Client: My target is an HTH deoR-type domain-containing protein from Bacillota: MFAEERKKQIMDLLRRKMRVTVEELVTAFGVTGTTIRTDLRELETLGYINRTHGGAIICDYDINPEDSIQERRDKNLAQKMQIARKARSFIEDGDIIIIDSGTTTYELARELSSARDITVVTNDLKIGLELQKNREISLILIGGKVRNSFECTVGMTGIRLLDMLAVDKLFMSANALSLSNGATTPNIDQAEIKSKMIDISQKAYLLCDSSKIGKRTLCSFAAVNVFDSIITDRGILPEEKERLEQEGANILLCD

My starting minibinder is: MRYRVRELSRDGQRVIFEATNVDDGSDRHRVDARFTKEEYDPDKQDLKALGAGPASHPGPIKFLSVLVELTDKETGEVQKLWTRAKIIN

Structure prediction before any mutation:
């Protein structure tokens, strides 16, 4: 078992149990205590856990627990709506776009009720249902394995379909954004499809409310300068905005 | 910035740049920048490339981030804009 796969499974156990011992992990994975302590040290360095004398507990400050889609939908709704309205201004008639899964990108999908002559590719089931209401939108829904409770597809089927496409603009979400880690998500399968979406798109826009800035999760899928713009609300700290801009990010504030 | 940049061709809001690594002249790319009208209007603005750096994510580098300077033709007002440009060979 690769170390990255083992660390993912350690995090899955910690999310369920809140705490583990080195002995439990040695037994579960059939590796040495030295190997487990190395894994835990790396996870602690990334901010996902706090090590204890004989194990680890999940980090209280950590955004690592992935909120359900319903919990995320309710948080910061006003900011998400404002970000989506700004993102809408980048969509032009004739565009071929990807709308990534997410609650902020769902608010963008809601802004497209009057859109005409666009093609939308998405892996999000709820976005697909919303857009299907508008007959002027040519919709491509990426199939694959559905993530339970997250209403999106992941896996190689979707990645292979994306490989056949070239799109004009990507509207993407992330679970966290920081200067040193870029855009991150806690789920490896999501990181893979997000990375493919970036690869095939001419332009990329990140829709990210300010509460997610200055944080990190397990998987980095893009540096901050990958995006043509990062669209956020005015809650971003001025110093953080300036530092991101120095590293090549174009920060757009919504109202 | 890691790359110095010069313009090779332009068709309206689409610009092809040549980007050359300032420390290694053999590290050279052509990059395809496609601006929206909100970003750049060639009827109203002059555009000049200032430099570029890699736009990194897991895997091979497929994009550069190009910094451009836009000058309003009537007022002379200057602003700067980053744009993502696809490496085309």
């Amino acid at each position: 078992m690769f170390a990255e796969e083992r660390k993912k499974q350690i995090m899955d156990l910690l999310r369920r149990k809140m705490r583990v011992t080195v002995e439990e992990l040695v037994t579960a994975f059939g590796v040495t205590g030295t190997t487990i302590r190395t894994d835990l040290r790396e996870l602690e360095t990334l901010g996902y856990i706090n090590r204890t004398h004989g194990g680890a507990i999940i980090c209280d400050y950590d955004i690592n627990p992935e909120d359900s889609i319903q919990e995320r939908r309710d948080k910061n709704l006003a900011q998400k709506m404002q970000i989506a309205r700004k993102a809408r201004s980048f969509i032009e008639d004739g565009d071929i776009i990807i709308i990534d899964s997410g609650t902020t990108t769902y608010e963008l999908a809601r802004e497209l009720s009057s859109a005409r002559d666009i093609t939308v590719v998405t892996n999000d089931l709820k976005i697909g249902l919303e857009l299907q209401k508008n007959r002027e939108i040519s919709l491509i829904l990426i199939g694959g394995k559905v993530r339970n409770s997250f209403e999106c597809t992941v896996g190689m089927t979707g990645i292979r379909l994306l490989d056949m496409l070239a799109v004009d603009k990507l509207f993407m979400s992330a679970n966290a954004l920081s200067l040193s880690n870029g855009a991150t998500t806690p789920n490896i399968d999501q990181a893979e499809i997000k990375s493919k979406m970036i690869d095939i798109s001419q332009k990329a826009y990140l829709l990210c409310d300010s509460s997610k800035i200055g944080k990190r999760t397990l998987c980095s899928f893009a540096a901050v300068n990958v995006f043509d713009s990062i669209i956020t609300d005015r809650g971003i700290l001025p110093e953080e905005k300036e530092r991101l801009e120095q590293e090549g990010a174009n920060i757009l504030l919504c109202d | 910035m890691r790359y110095r940049v010069r313009e090779l061709s332009r068709d309206g809001q689409r610009v092809i740049f040549e980007a050359t690594n300032v420390d290694d002249g053999s590290d050279r790319h052509r990059v395809d920048a496609r601006f929206t009208k909100e970003e750049y209007d060639p009827d109203k603005q002059d555009l000049k490339a200032l430099g570029a750096g890699p736009a990194s994510h897991p895997g091979p580098i497929k994009f550069l981030s190009v910094l451009v300077e836009l000058t309003d033709k009537e007022t002379g007002e200057v602003q700067k804009l980053w744009t993502r440009a696809k490496i085309i060979n």

How does it sit?

Consultant: All structures and binding outcomes here are computed, with no experiment behind them. The binder's loop around H57 lies against target S195, D199 and F221 to A223. Its strands meet target Q202, K203 and D228, while binder E38 and E39 pair with target lysines.

Client: After S56P, L81M and R84E, how well does it bind?

Consultant: Probably far less well, with no reliable placement. Proline cannot donate a backbone hydrogen bond, which may matter beside target A223, and glutamate puts negative charge near target D228. Either could contribute.

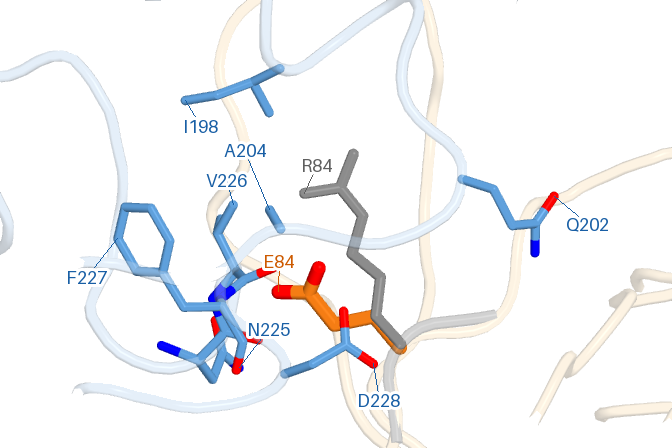
R84E overlaid on the earlier pose near target I198 and D228, with the old side chain gray, the new orange and target residues blue. Only one of the repeated predictions is pictured each time, with dashes for its possible hydrogen bonds; a bond that most other predictions lack is treated as absent in the text.

Client: Do R34K, E38F, E39D and R84M improve or spoil binding?

Consultant: They are predicted to spoil it badly, leaving no dependable pose. Binder E38 can no longer pair with target K86, and methionine cannot copy R84's hydrogen bonds to the backbone of target I198 and S201. Their effects are inseparable here.

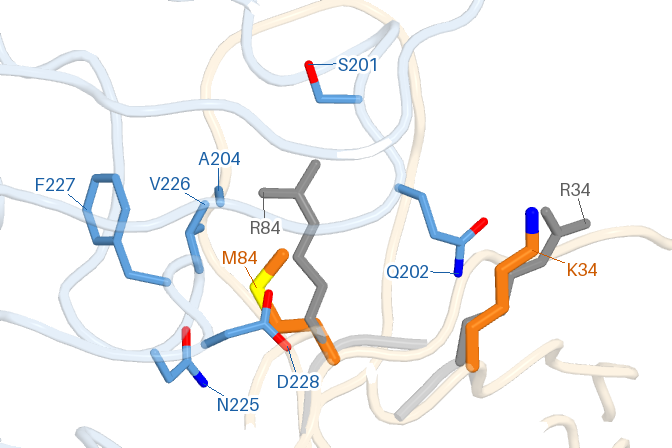
R84M and R34K overlaid on the earlier pose near target Q202 and D228.

Client: Does the D32K, E38K, K62R, R84Q variant bind more tightly or loosely?

Consultant: Far more loosely in the prediction, and its position is uncertain. Binder K38 might repel target K86, and glutamine lacks R84's reach and charge. The starting design stays.

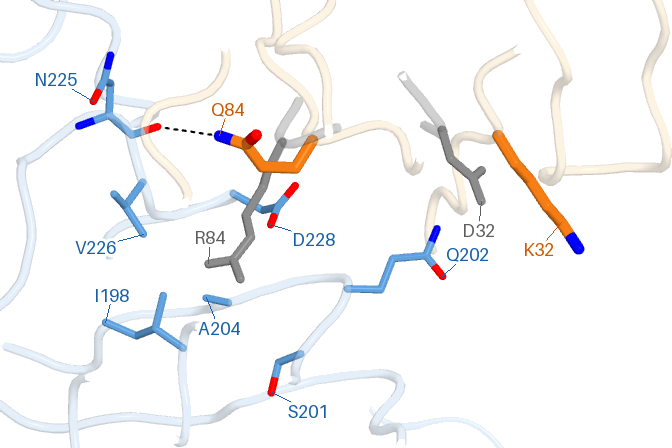
R84Q and D32K with target Q202 and D228.

Client: What happens to predicted affinity with E38Q?

Consultant: It rises, making this the best design so far. The binder's loop residue trades its salt bridge with target K86 for hydrogen bonds to S89, still resting on F90. A neutral amide can both donate and accept, which may suit this spot. Binder W82 also gains hydrogen bonds to target E245 and N250.

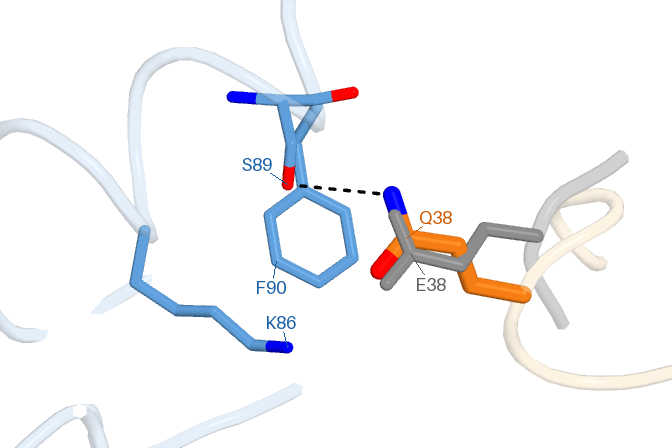
E38Q with target K86, S89 and F90.

Client: Does adding G25P, G53T and L81R favor binding?

Consultant: The prediction says it does, so all are kept. Binder L81 only grazed target N250, whereas arginine reaches from that strand to hydrogen-bond with the backbone of D228. That plausibly helps, though it isn't isolated. Binder T53 just brushes target N225, and P25 makes no lasting contact.

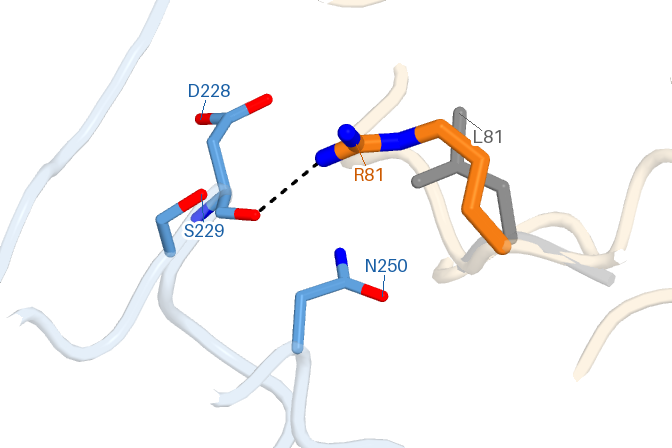
L81R with target D228, S229 and N250.

Client: How well does that design bind after R84M alone?

Consultant: Probably far less well. In the best design so far, binder R84 hydrogen-bonds to the backbone of target I198, S201, Q202 and V226. Methionine still touches target K203 and V226, but its side chain donates no hydrogen bonds. I infer that arginine's charged tip anchors the binder among backbone oxygens.

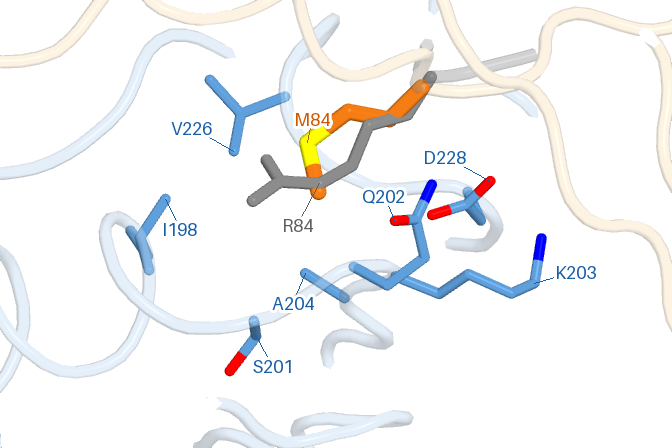
R84M with target I198, S201, Q202 and V226.

Client: Do H57L and F63W help or hurt?

Consultant: They are predicted to help, and both carry forward. Binder L57 gives up histidine's hydrogen bond to target D199 and nestles against I198, D199, A222 and V226, a largely nonpolar patch. Binder W63 hydrogen-bonds to target D199, which phenylalanine only leaned on. The pair may work by dividing the nonpolar and polar jobs.

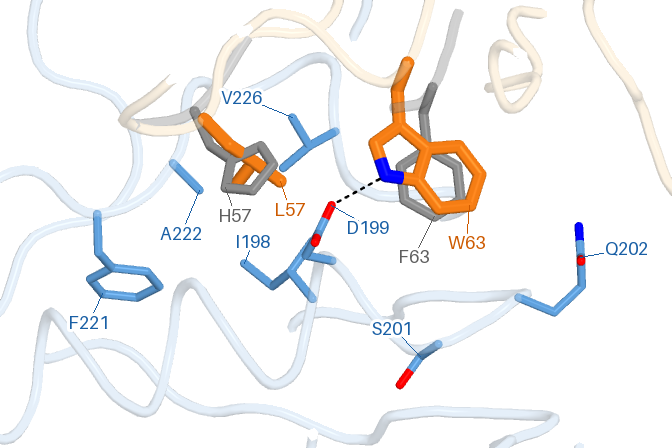
H57L and F63W with target I198, D199, A222 and V226.

Client: Is binding tighter or looser with E39R and K62R?

Consultant: Much looser, as modelled. Binder R62 keeps the salt bridge to target D199. R39 finds target D228, S229 and N250 but forfeits glutamate's salt bridge to K203, and binder R81 loses its bond to D228. Perhaps R39 and R81 compete for that site.

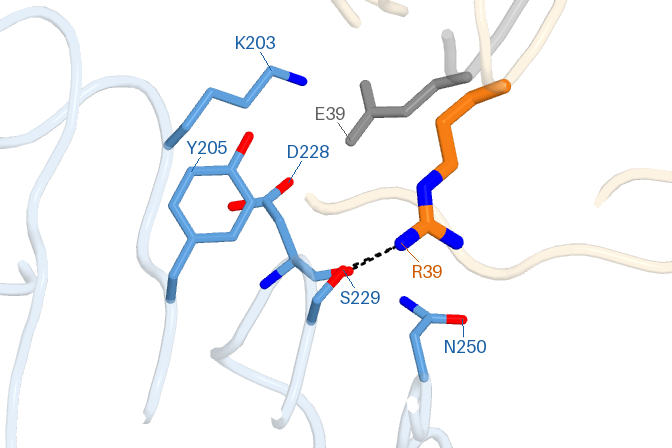
E39R with target K203, D228, S229 and N250.

Client: How does predicted affinity change with R34F, T53R, L57F and K62S?

Consultant: It falls. Binder F57 leaves target I198 and D199 for S220, A222 and A223, perhaps too bulky for leucine's niche. Binder S62 reduces a salt bridge with target D199 to a hydrogen bond. F34 retains the old contacts and R53 reaches target Q246 and E247, but the combination is dropped.

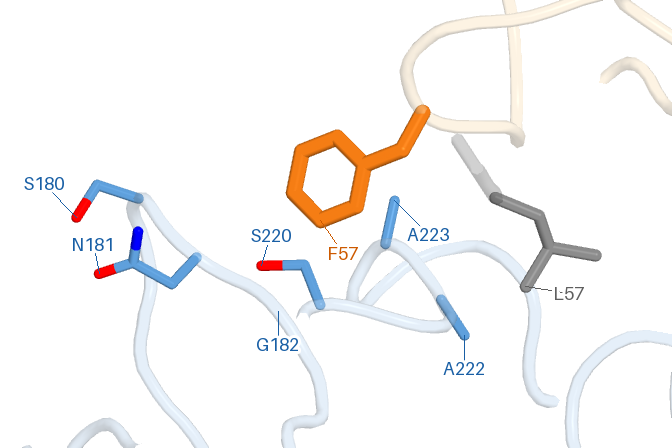
L57F with target S220, A222 and A223, the old binder overlaid on the new pose.

Client: Do L57I and R84Y favor or disfavor binding?

Consultant: They strongly disfavor it in the prediction, and the binder sits differently. Its Y84 bonds to target K8 and R15, away from arginine's site, while I57 scarcely meets target S220. Losing the arginine anchor could explain the move.

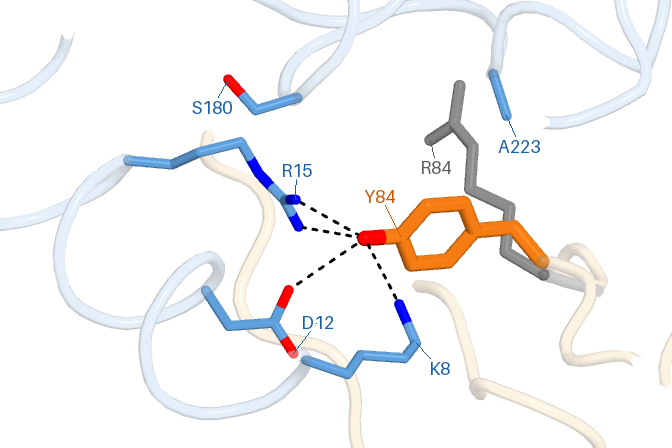
R84Y with target K8, R15 and A223, the old binder overlaid on the new pose.

Client: After R28V, how well does it bind?

Consultant: Probably about as well as before. Neither side chain at this binder strand position keeps contact with the target, so R28 stays.

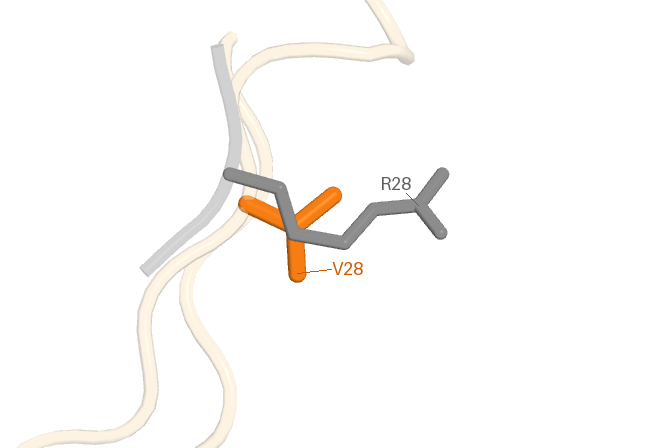
R28V, with no target residue close enough to draw.

Client: Do R34F, P54I, P58A and R84N improve or spoil binding?

Consultant: They are expected to spoil it severely, and no trustworthy pose emerges. Asparagine is polar but probably too short to replace binder R84. Changing the prolines by target N225 and S195 may also loosen the binder's loop.

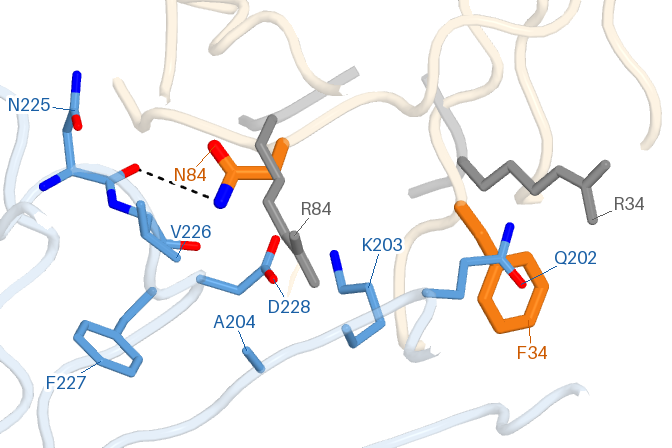
R84N and R34F with target Q202, K203 and D228.

Client: Does the A55L, W63L, R81Q variant bind more tightly or loosely?

Consultant: Far more loosely, by prediction. Binder L55 still touches target N225 and V226, but L63 and Q81 lose the hydrogen bonds to D199 and D228. Binder P54 and S56 also release target N225, so R84 alone seems insufficient.

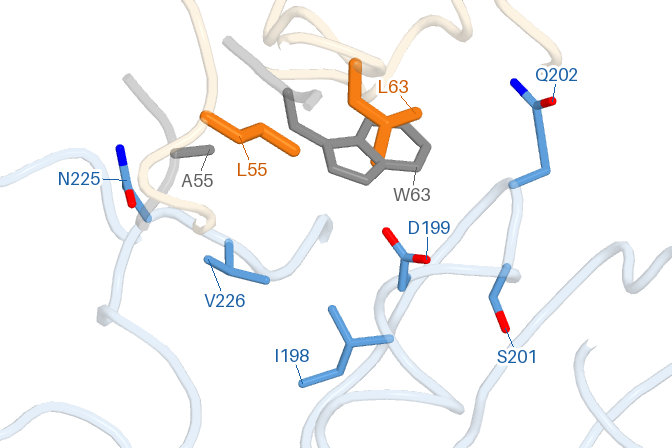
A55L and W63L with target D199, N225 and V226.

Client: What do F17Y, P54R, P60S and I61R do to predicted affinity?

Consultant: It rises, and all are kept. Binder S60 adds a hydrogen bond to target D199 where proline had no steady contact, a possible reason. R54 preserves the backbone bond to target N225. Y17 and R61 stay off the target, so contacts don't explain any part they play.

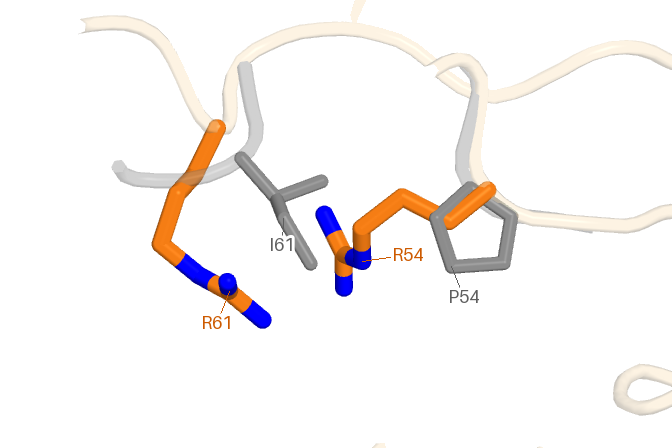
P54R and I61R, with no target residue close enough to draw.

Client: Do F35N, P58R, K62Q and R81K favor binding?

Consultant: They are predicted to disfavor it heavily, with no convincing placement. Binder P58 had rested on target F221, K62 paired with D199, and R81 bonded to D228. Disturbing these together may be too much, while binder F35 had only skimmed target K203.

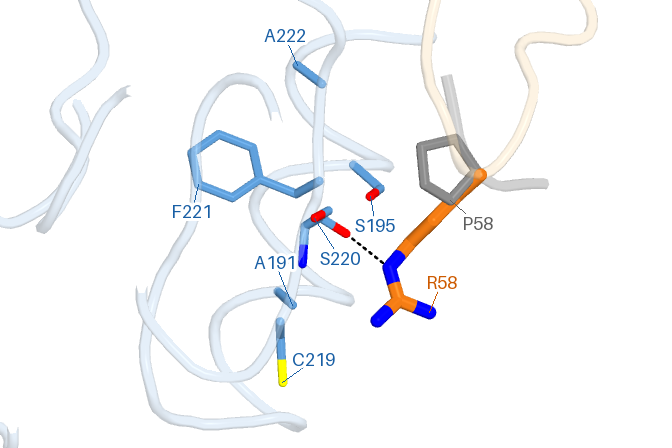
P58R with target S195 and F221.

Client: Which design is best overall?

Consultant: The one carrying F17Y, G25P, E38Q, G53T, P54R, H57L, P60S, I61R, F63W and L81R. It has a confidently modelled interface and is predicted to bind far better than the start.

Its sequence is: MRYRVRELSRDGQRVIYEATNVDDPSDRHRVDARFTKQEYDPDKQDLKALGATRASLPGSRKWLSVLVELTDKETGEVQKRWTRAKIIN

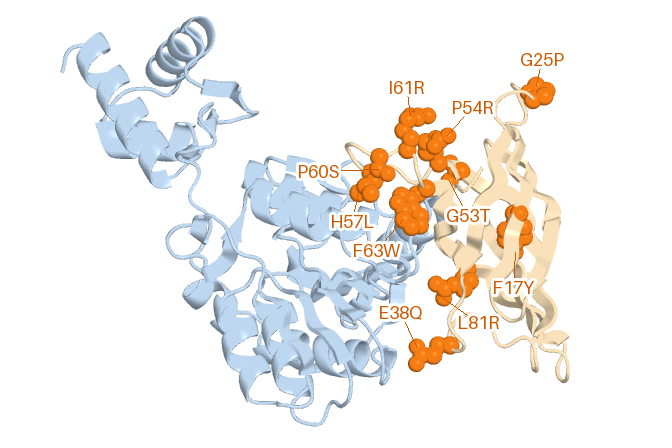
The final complex, target pale blue and binder pale orange, with side chains changed from the start as orange spheres.

Client: What does this target want from a binder?

Consultant: The predictions most clearly favor arginine at binder position 84, bonding to the target backbone around I198 to Q202 and pairing with D228. They also favor glutamine at 38, beside target S89 and F90.

With support only from combined substitutions, they favor leucine at 57 against target I198 and A222, proline at 58 on F221, and the donors S60, K62 and W63 around target D199. The same goes for binder R81 at target D228 and binder E39 opposite target K203. Preserve the backbone bonds from binder 54 and 56 to target N225 and A223.

Avoid replacing R84, and be wary of positive charge at 39, an aromatic ring at 57, or stripping target D199 of its partners.